The starting design is an antibody Fv directed at flavin reductase from Micromonospora coxensis. Every structure and binding outcome here is a computational prediction, not a measurement.

Target, possibly a single domain of the protein: MVSGHLPRRPSWACRGCAEPWPCPAYRRRLRPAQQPLAVVVLTTQAVDAIRDLAEPPERVLRRFLWFTPLTEADCLAVLRSTGHA

Starting design: VH: DVQLQESGPSLVKPSQTLSLTCSVTGDSITSDDWSWIRKFPGNRLEYMGFVIDNGNTGYNPSLKSRISITRDTSKNQYYLDLNSVTTEDTATYYCANLDNDYWGQGTLVTVSA VL: DIVLTQSPATLSVTPGNSVSLSCRASQSVRIYLHWYQQKSHESPRLLIKYAAYRESGIPSRFSGSGSGTDFTLSINSVETEDFGMYFCQQSYTENSTFGGGTKLEIK

Backbone model:
Amino acid sequence: MVSGHLPRRPSWACRGCAEPWPCPAYRRRLRPAQQPLAVVVLTTQAVDAIRDLAEPPERVLRRFLWFTPLTEADCLAVLRSTGHA
Amino acid sequence: DVQLQESGPSLVKPSQTLSLTCSVTGDSITSDDWSWIRKFPGNRLEYMGFVIDNGNTGYNPSLKSRISITRDTSKNQYYLDLNSVTTEDTATYYCANLDNDYWGQGTLVTVSA
Amino acid sequence: DIVLTQSPATLSVTPGNSVSLSCRASQSVRIYLHWYQQKSHESPRLLIKYAAYRESGIPSRFSGSGSGTDFTLSINSVETEDFGMYFCQQSYTENSTFGGGTKLEIK
């Protein structure tokens, strides 16, 4: 399971297009049926990225998840579960 | 319905360039990512590299000095060139779109004097 | 490179019995572990992605578990069409790697 649009660690730029991960191509290709798994994968990646990036955890989570169908309540629950309130 | 088919020589001499073609039908190669994978005798699989929708490539570091993946969008084909082959490059070569689990049927290439 | 070690190398089973196939990574790959099936004279086929998520069209007798370094593919009530090779693959690092495979054969 490998795509040319994948994050490069520790920079979290796309290894294929150099755009910040999640890159525009990845976001455009994401179908509604794939979104539940994508949220799980993107959340896992965001946790890894918090360790690699010198950015506030809330900003990293927003960068990775803003284009997903999370509700405001879902976003607050994610922040609480990661210990970043 | 997406189909991939490998073509090229089945026998290549050491020191030559192994060149393969993947012909894609049912999708445009400019709308997705395309890879080469090989399977050695003894069933070991190796990811070789990719070309993406904008034409950029990425390669397995162990092959980076010898590999080139290119495409011809007018023919809807992409290509593998592997330079300076040895008998250790004997394998079945697959073209694939791994994100969608589309594979060609594979082509055996033997590198022999 | 991350080495994936699959065990056993060969697993003999009578149809109807259940089996588990192991994949162990030399370092953590989190959930970025995928399982493929390859039957004789066929191309690989994705079964399980991200450790536990069954690909569309894959029978429910296939399931995956694990995270980090230890992963398992389970086949509940093996059917005759299940015999063949099984490979794990990690996509955690840019240099994706495959395991050496487990051959599932009829007892």

Numbering is sequential along each chain. Antibody residues are marked VH or VL, and unmarked residues belong to the target.

The target's N-terminus tucks between the variable domains, with VL Tyr36 and VL Gln89 hydrogen bonding to the backbone of Met1. On one side, VH Asp32, VH Asp33 and VH Asp53 gather around Arg29, while CDR-H2 covers the loop residues Gly4 and Gly16. On the other, VL lies along the helical surface from Leu37 to Asp48, and its third CDR reaches Arg8, Arg9 and Arg15.

## Round 1: VH D32T + VL Y50S

Against the target, VH D32T + VL Y50S makes for a worse predicted binder than the start. VH Asp32 forms a salt bridge with Arg29, and VL Tyr50 rests on Leu37 and Val41. The mutations remove both the charge and the ring, but the variant cannot be placed reliably, and either loss could be responsible. The starting design stays.

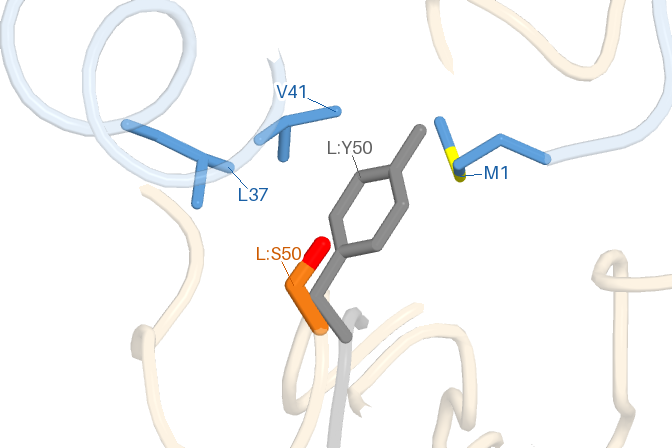
VL Y50S is shown near Met1, Leu37 and Val41, with the old side chain gray, the new one orange and target residues blue. Only one of the repeated predictions is pictured each time, with dashes for its possible hydrogen bonds; a bond that most other predictions lack is treated as absent in the text.

## Round 2: VH N56D

The predicted effect of VH N56D on binding is a large reduction, so it is dropped. VH Asn56 hydrogen bonds to the backbone of Gly16. The variant has no dependable pose, but aspartate cannot donate a hydrogen bond as the amide can, which may be the problem.

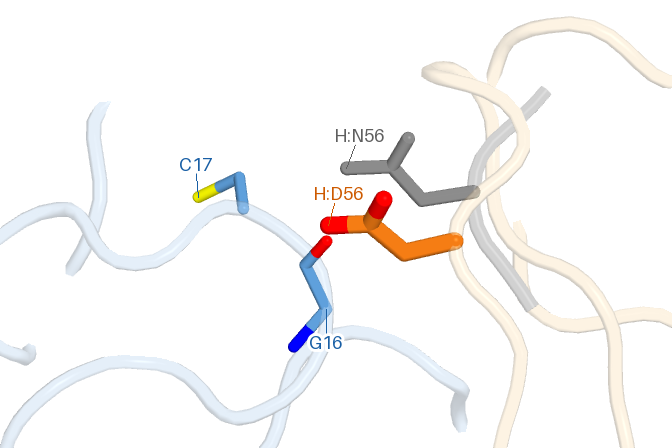
VH N56D is overlaid on the earlier design's pose, beside Gly16 and Cys17.

## Round 3: VH I52T + VL E94V

VH I52T + VL E94V is expected to bind neither tighter nor looser than the start. Threonine keeps the contact with Gly4 but loses Gly16. Valine still touches Arg15, without the earlier backbone hydrogen bond or the salt bridge to Arg8. Elsewhere, VH Asp53 releases Arg29 and VL Ser96 meets Val2. The contacts don't explain why these losses cost so little. Neither mutation is kept.

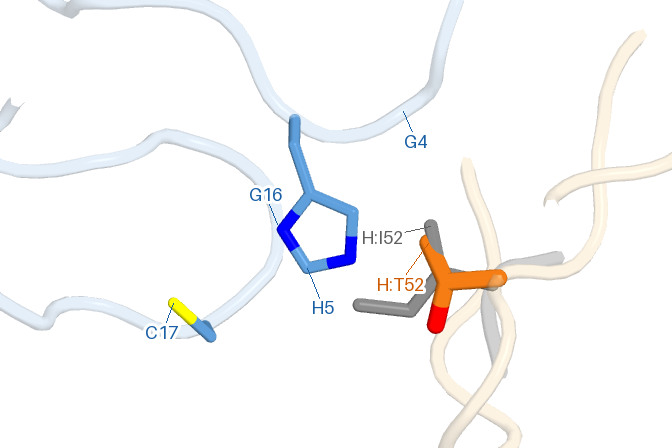
VH I52T is shown with Gly4, His5, Gly16 and Cys17.

## Round 4: VH D53E

Swapped into the starting design, VH D53E boosts predicted binding. Glutamate preserves the hydrogen bond to His5 and the salt bridge to Arg29, and now also lies against His5, as does VH Ile52. The extra methylene probably lets the acid reach both partners while covering more surface. This becomes the best design so far.

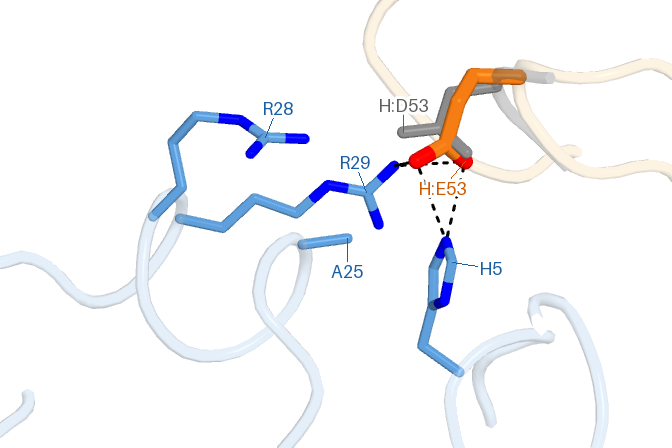
VH D53E is shown with His5, Ala25, Arg28 and Arg29.

## Round 5: VH D99S

With VH D99S, computed affinity roughly matches the best design so far. Aspartate sits against Ser3, whereas serine only grazes Met1, Val2 and Ser3. The acid apparently contributes little here, but serine offers no advantage and is left out.

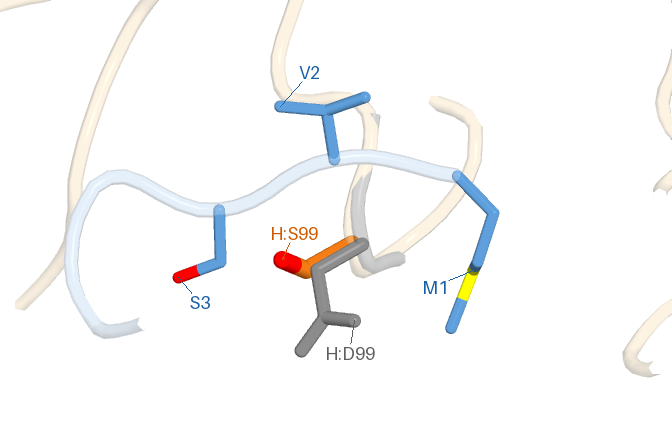
VH D99S is shown beside Met1, Val2 and Ser3.

## Round 6: VL S96Q

VL S96Q makes for an essentially unchanged binder in the prediction. Glutamine touches Val2, as serine does. VH Phe50 gains contact with Gly16, while VL Tyr36 loses its hydrogen bond to Met1, so gains and losses may cancel. The mutation is not retained.

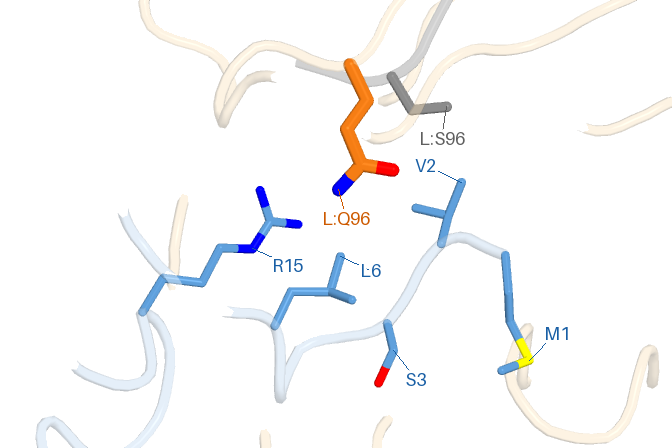
VL S96Q is shown with Met1, Val2, Ser3, Leu6 and Arg15.

## Round 7: VH D99N + VL S96I

The modelled effect of VH D99N + VL S96I, judged against the best design so far, is an improvement. Asparagine stays against Ser3 and adds a hydrogen bond to it, while isoleucine gives Val2 a hydrophobic neighbor in place of a hydroxyl. Farther off, VL Tyr32 gains a hydrogen bond to the Gln45 backbone. Both mutations make chemical sense, but neither is tested alone, so the credit cannot be divided. Both are carried forward alongside VH D53E.

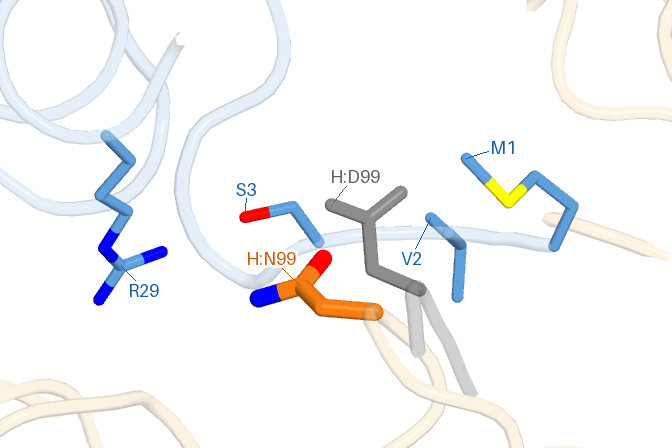
VH D99N is shown with Met1, Val2, Ser3 and Arg29.

## Round 8: VH F50A + VL H34S

VH F50A + VL H34S is predicted to give a much looser binder, and is discarded. VH Phe50 spreads over Gly4, Arg15 and Gly16, and VL His34 lies against Met1. Shrinking both plausibly leaves gaps around the target's N-terminus, though no convincing pose emerges and their effects cannot be separated.

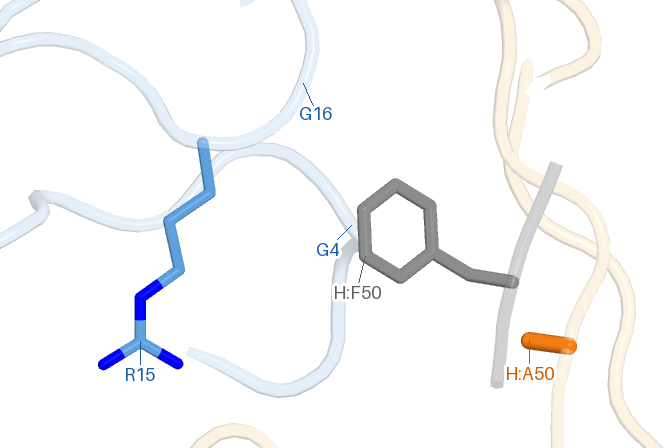
VH F50A is shown with Gly4, Arg15 and Gly16.

## Round 9: VH D32G

Introduced into the best design so far, VH D32G impairs computed binding. The salt bridge to Arg29 disappears, and glycine scarcely reaches that residue. The neighboring acids apparently do not make this one redundant, so aspartate stays.

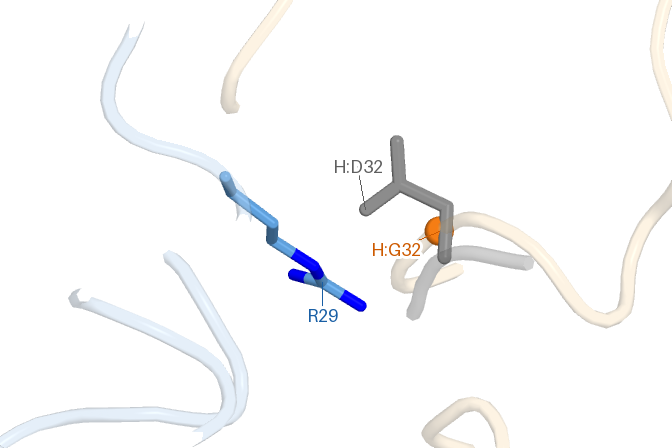
VH D32G is shown opposite Arg29.

## Round 10: VH D33Q

For VH D33Q, predicted affinity falls sharply. VH Asp33 hydrogen bonds to Ser3 and the Gly4 backbone while pairing with Arg29, tying the N-terminal loop to a helix. Glutamine is longer and neutral, so it probably suits neither the spacing nor the charge, although the variant's placement is too uncertain to tell. Aspartate is retained.

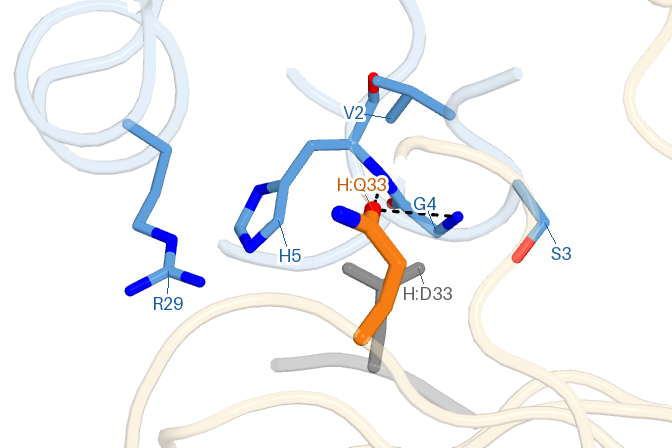
VH D33Q is shown with Val2, Ser3, Gly4, His5 and Arg29.

## Round 11: VL Y53G

VL Y53G makes for a worse modelled binder and is set aside. The tyrosine ring leans on Leu37, which glycine hardly contacts. A new hydrogen bond from VL Tyr32 to Asp48 seems not to repay the lost hydrophobic cover.

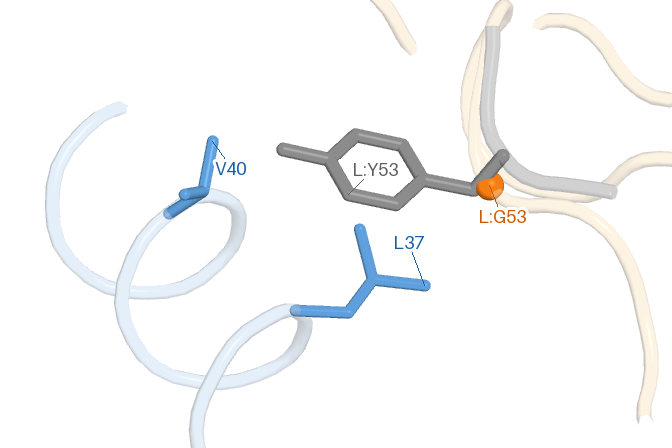
VL Y53G is shown beside Leu37 and Val40.

## Round 12: VL R30M

The computed effect of VL R30M is a reduction in binding. Methionine keeps arginine's packing against Thr44 and Asp48 and removes a positive charge close to Arg51, but it forfeits the salt bridge to Asp48. That attraction appears to outweigh the nearby repulsion, and arginine remains.

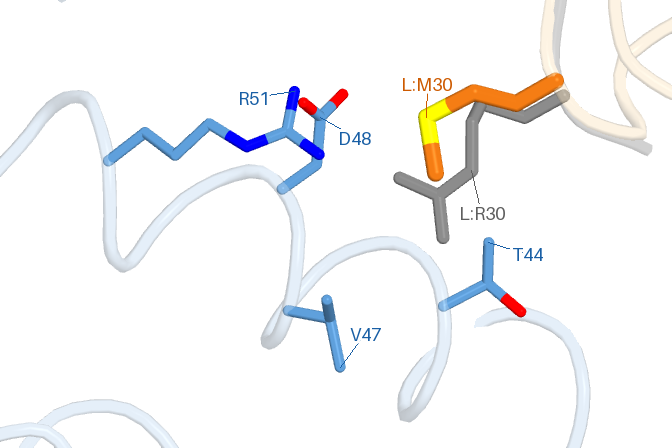
VL R30M is shown with Thr44, Val47, Asp48 and Arg51.

## Round 13: VL Y92Q

VL Y92Q is expected to bind far more loosely than the best design so far. VL Tyr92 lies against Arg9 and hydrogen bonds to it through its own backbone. Glutamine only brushes Arg9, and VL Tyr32 also loses its bond to Gln45. The ring may therefore help position both light-chain loops. Tyrosine stays.

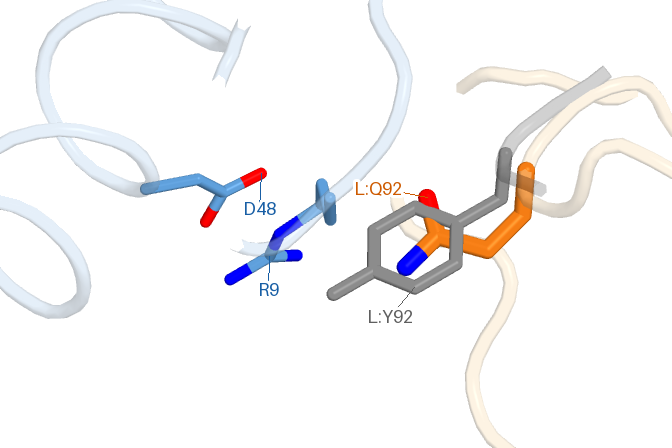
VL Y92Q is shown with Arg9 and Asp48.

## Round 14: VL Y32H

Swapped into the best design so far, VL Y32H strengthens predicted binding. Tyrosine contacts Thr44 and Gln45 and bonds to the Gln45 backbone; histidine stays against Gln45 but hydrogen bonds to Thr44. Meanwhile, VL Tyr92 trades its packing and backbone bond at Arg9 for packing and a hydrogen bond at Asp48. The smaller ring may make room for this neighbor to settle onto the helix. The mutation is carried forward.

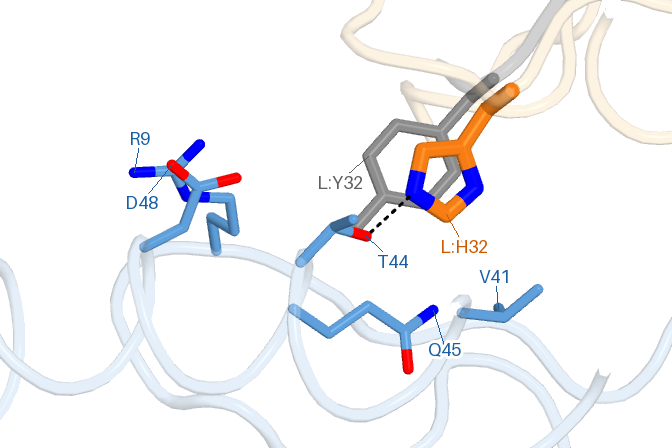
VL Y32H is shown with Arg9, Val41, Thr44, Gln45 and Asp48.

## Round 15: VH N54E

With VH N54E, modelled affinity is about level with the best design so far. Asparagine has no lasting contact with the target, and glutamate merely skims His5. The position seems too peripheral for the added charge to matter, and the mutation is not adopted.

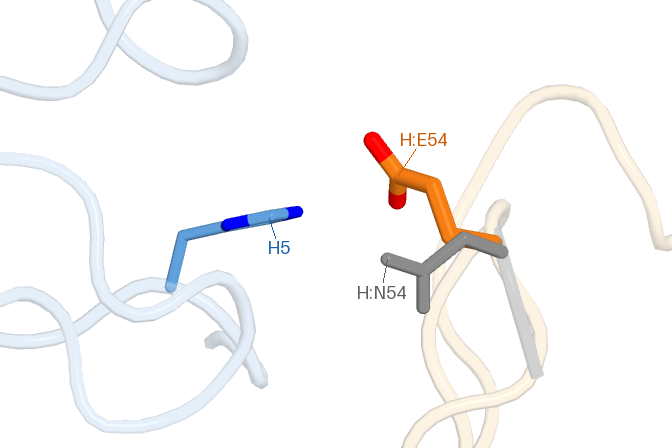
VH N54E is shown near His5.

## Round 16: VH D32Q + VL H34W

VH D32Q + VL H34W makes for a far worse predicted binder. Glutamine gives up the salt bridge to Arg29. Tryptophan reaches Val2 as well as Met1, but VL Tyr36 and VL Gln89 lose their hydrogen bonds to the Met1 backbone, suggesting that its bulk displaces the N-terminus. Either mutation could dominate the loss, and neither is kept.

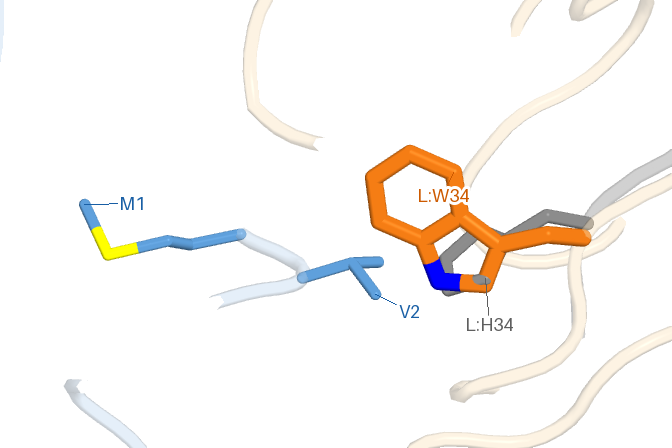
VL H34W is shown with Met1 and Val2.

## Round 17: VH I52F

The predicted effect of VH I52F is a steep reduction in binding, so isoleucine stays. It fits against Gly4, His5, Gly16 and Cys17, and phenylalanine covers much the same patch, exchanging Cys17 for Arg15. That hardly explains so large a drop; perhaps the rigid ring fits poorly this close to the target's backbone.

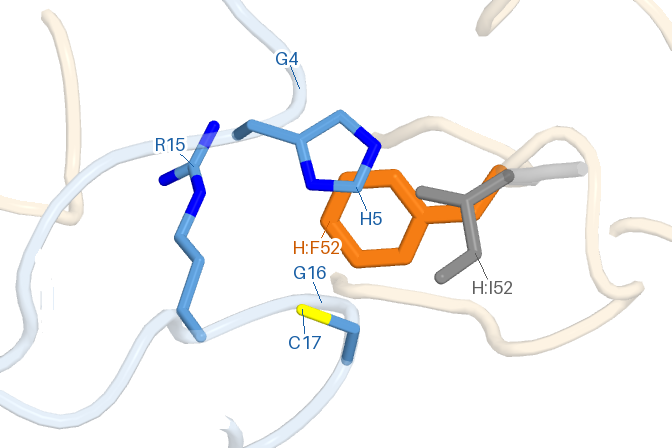
VH I52F is shown with Gly4, His5, Arg15, Gly16 and Cys17.

## The final design

The overall best is the round 14 design, carrying VH D53E + VH D99N + VL Y32H + VL S96I. It is predicted to bind far better than the start, with a confidently modelled interface.

Final design: VH: DVQLQESGPSLVKPSQTLSLTCSVTGDSITSDDWSWIRKFPGNRLEYMGFVIENGNTGYNPSLKSRISITRDTSKNQYYLDLNSVTTEDTATYYCANLNNDYWGQGTLVTVSA VL: DIVLTQSPATLSVTPGNSVSLSCRASQSVRIHLHWYQQKSHESPRLLIKYAAYRESGIPSRFSGSGSGTDFTLSINSVETEDFGMYFCQQSYTENITFGGGTKLEIK

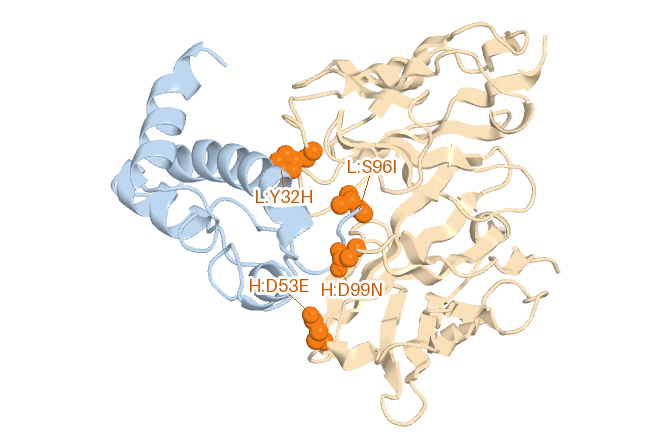
The whole complex is shown with the target pale blue, the binder pale orange and side chains that differ from the start as orange spheres.

## What this target wants

The predictions favor an acidic cluster around Arg29: VH Asp32, VH Asp33 and the longer VH Glu53, which also engages His5. Over Gly4 and Gly16, they favor a compact branched side chain at VH 52 and an amide at VH 56, beside the ring of VH Phe50.

At the N-terminus, the preferred design keeps VL His34 against Met1, with VL Tyr36 and VL Gln89 holding the backbone. VH Asn99 and VL Ile96 help as a pair, although neither shows a steady contact in the final model.

Along the helical face, the predictions favor aromatic cover for Leu37 from VL Tyr53 and probably VL Tyr50, a small hydrogen-bonding ring at VL 32, a positive charge at VL 30 for Asp48, and VL Tyr92 linking Arg9 and Asp48.

They argue against neutralizing the acids facing Arg29, stripping away contacting aromatics, or placing an acid at VH 56. Extra bulk is also disfavored at VH 52, and possibly at VL 34.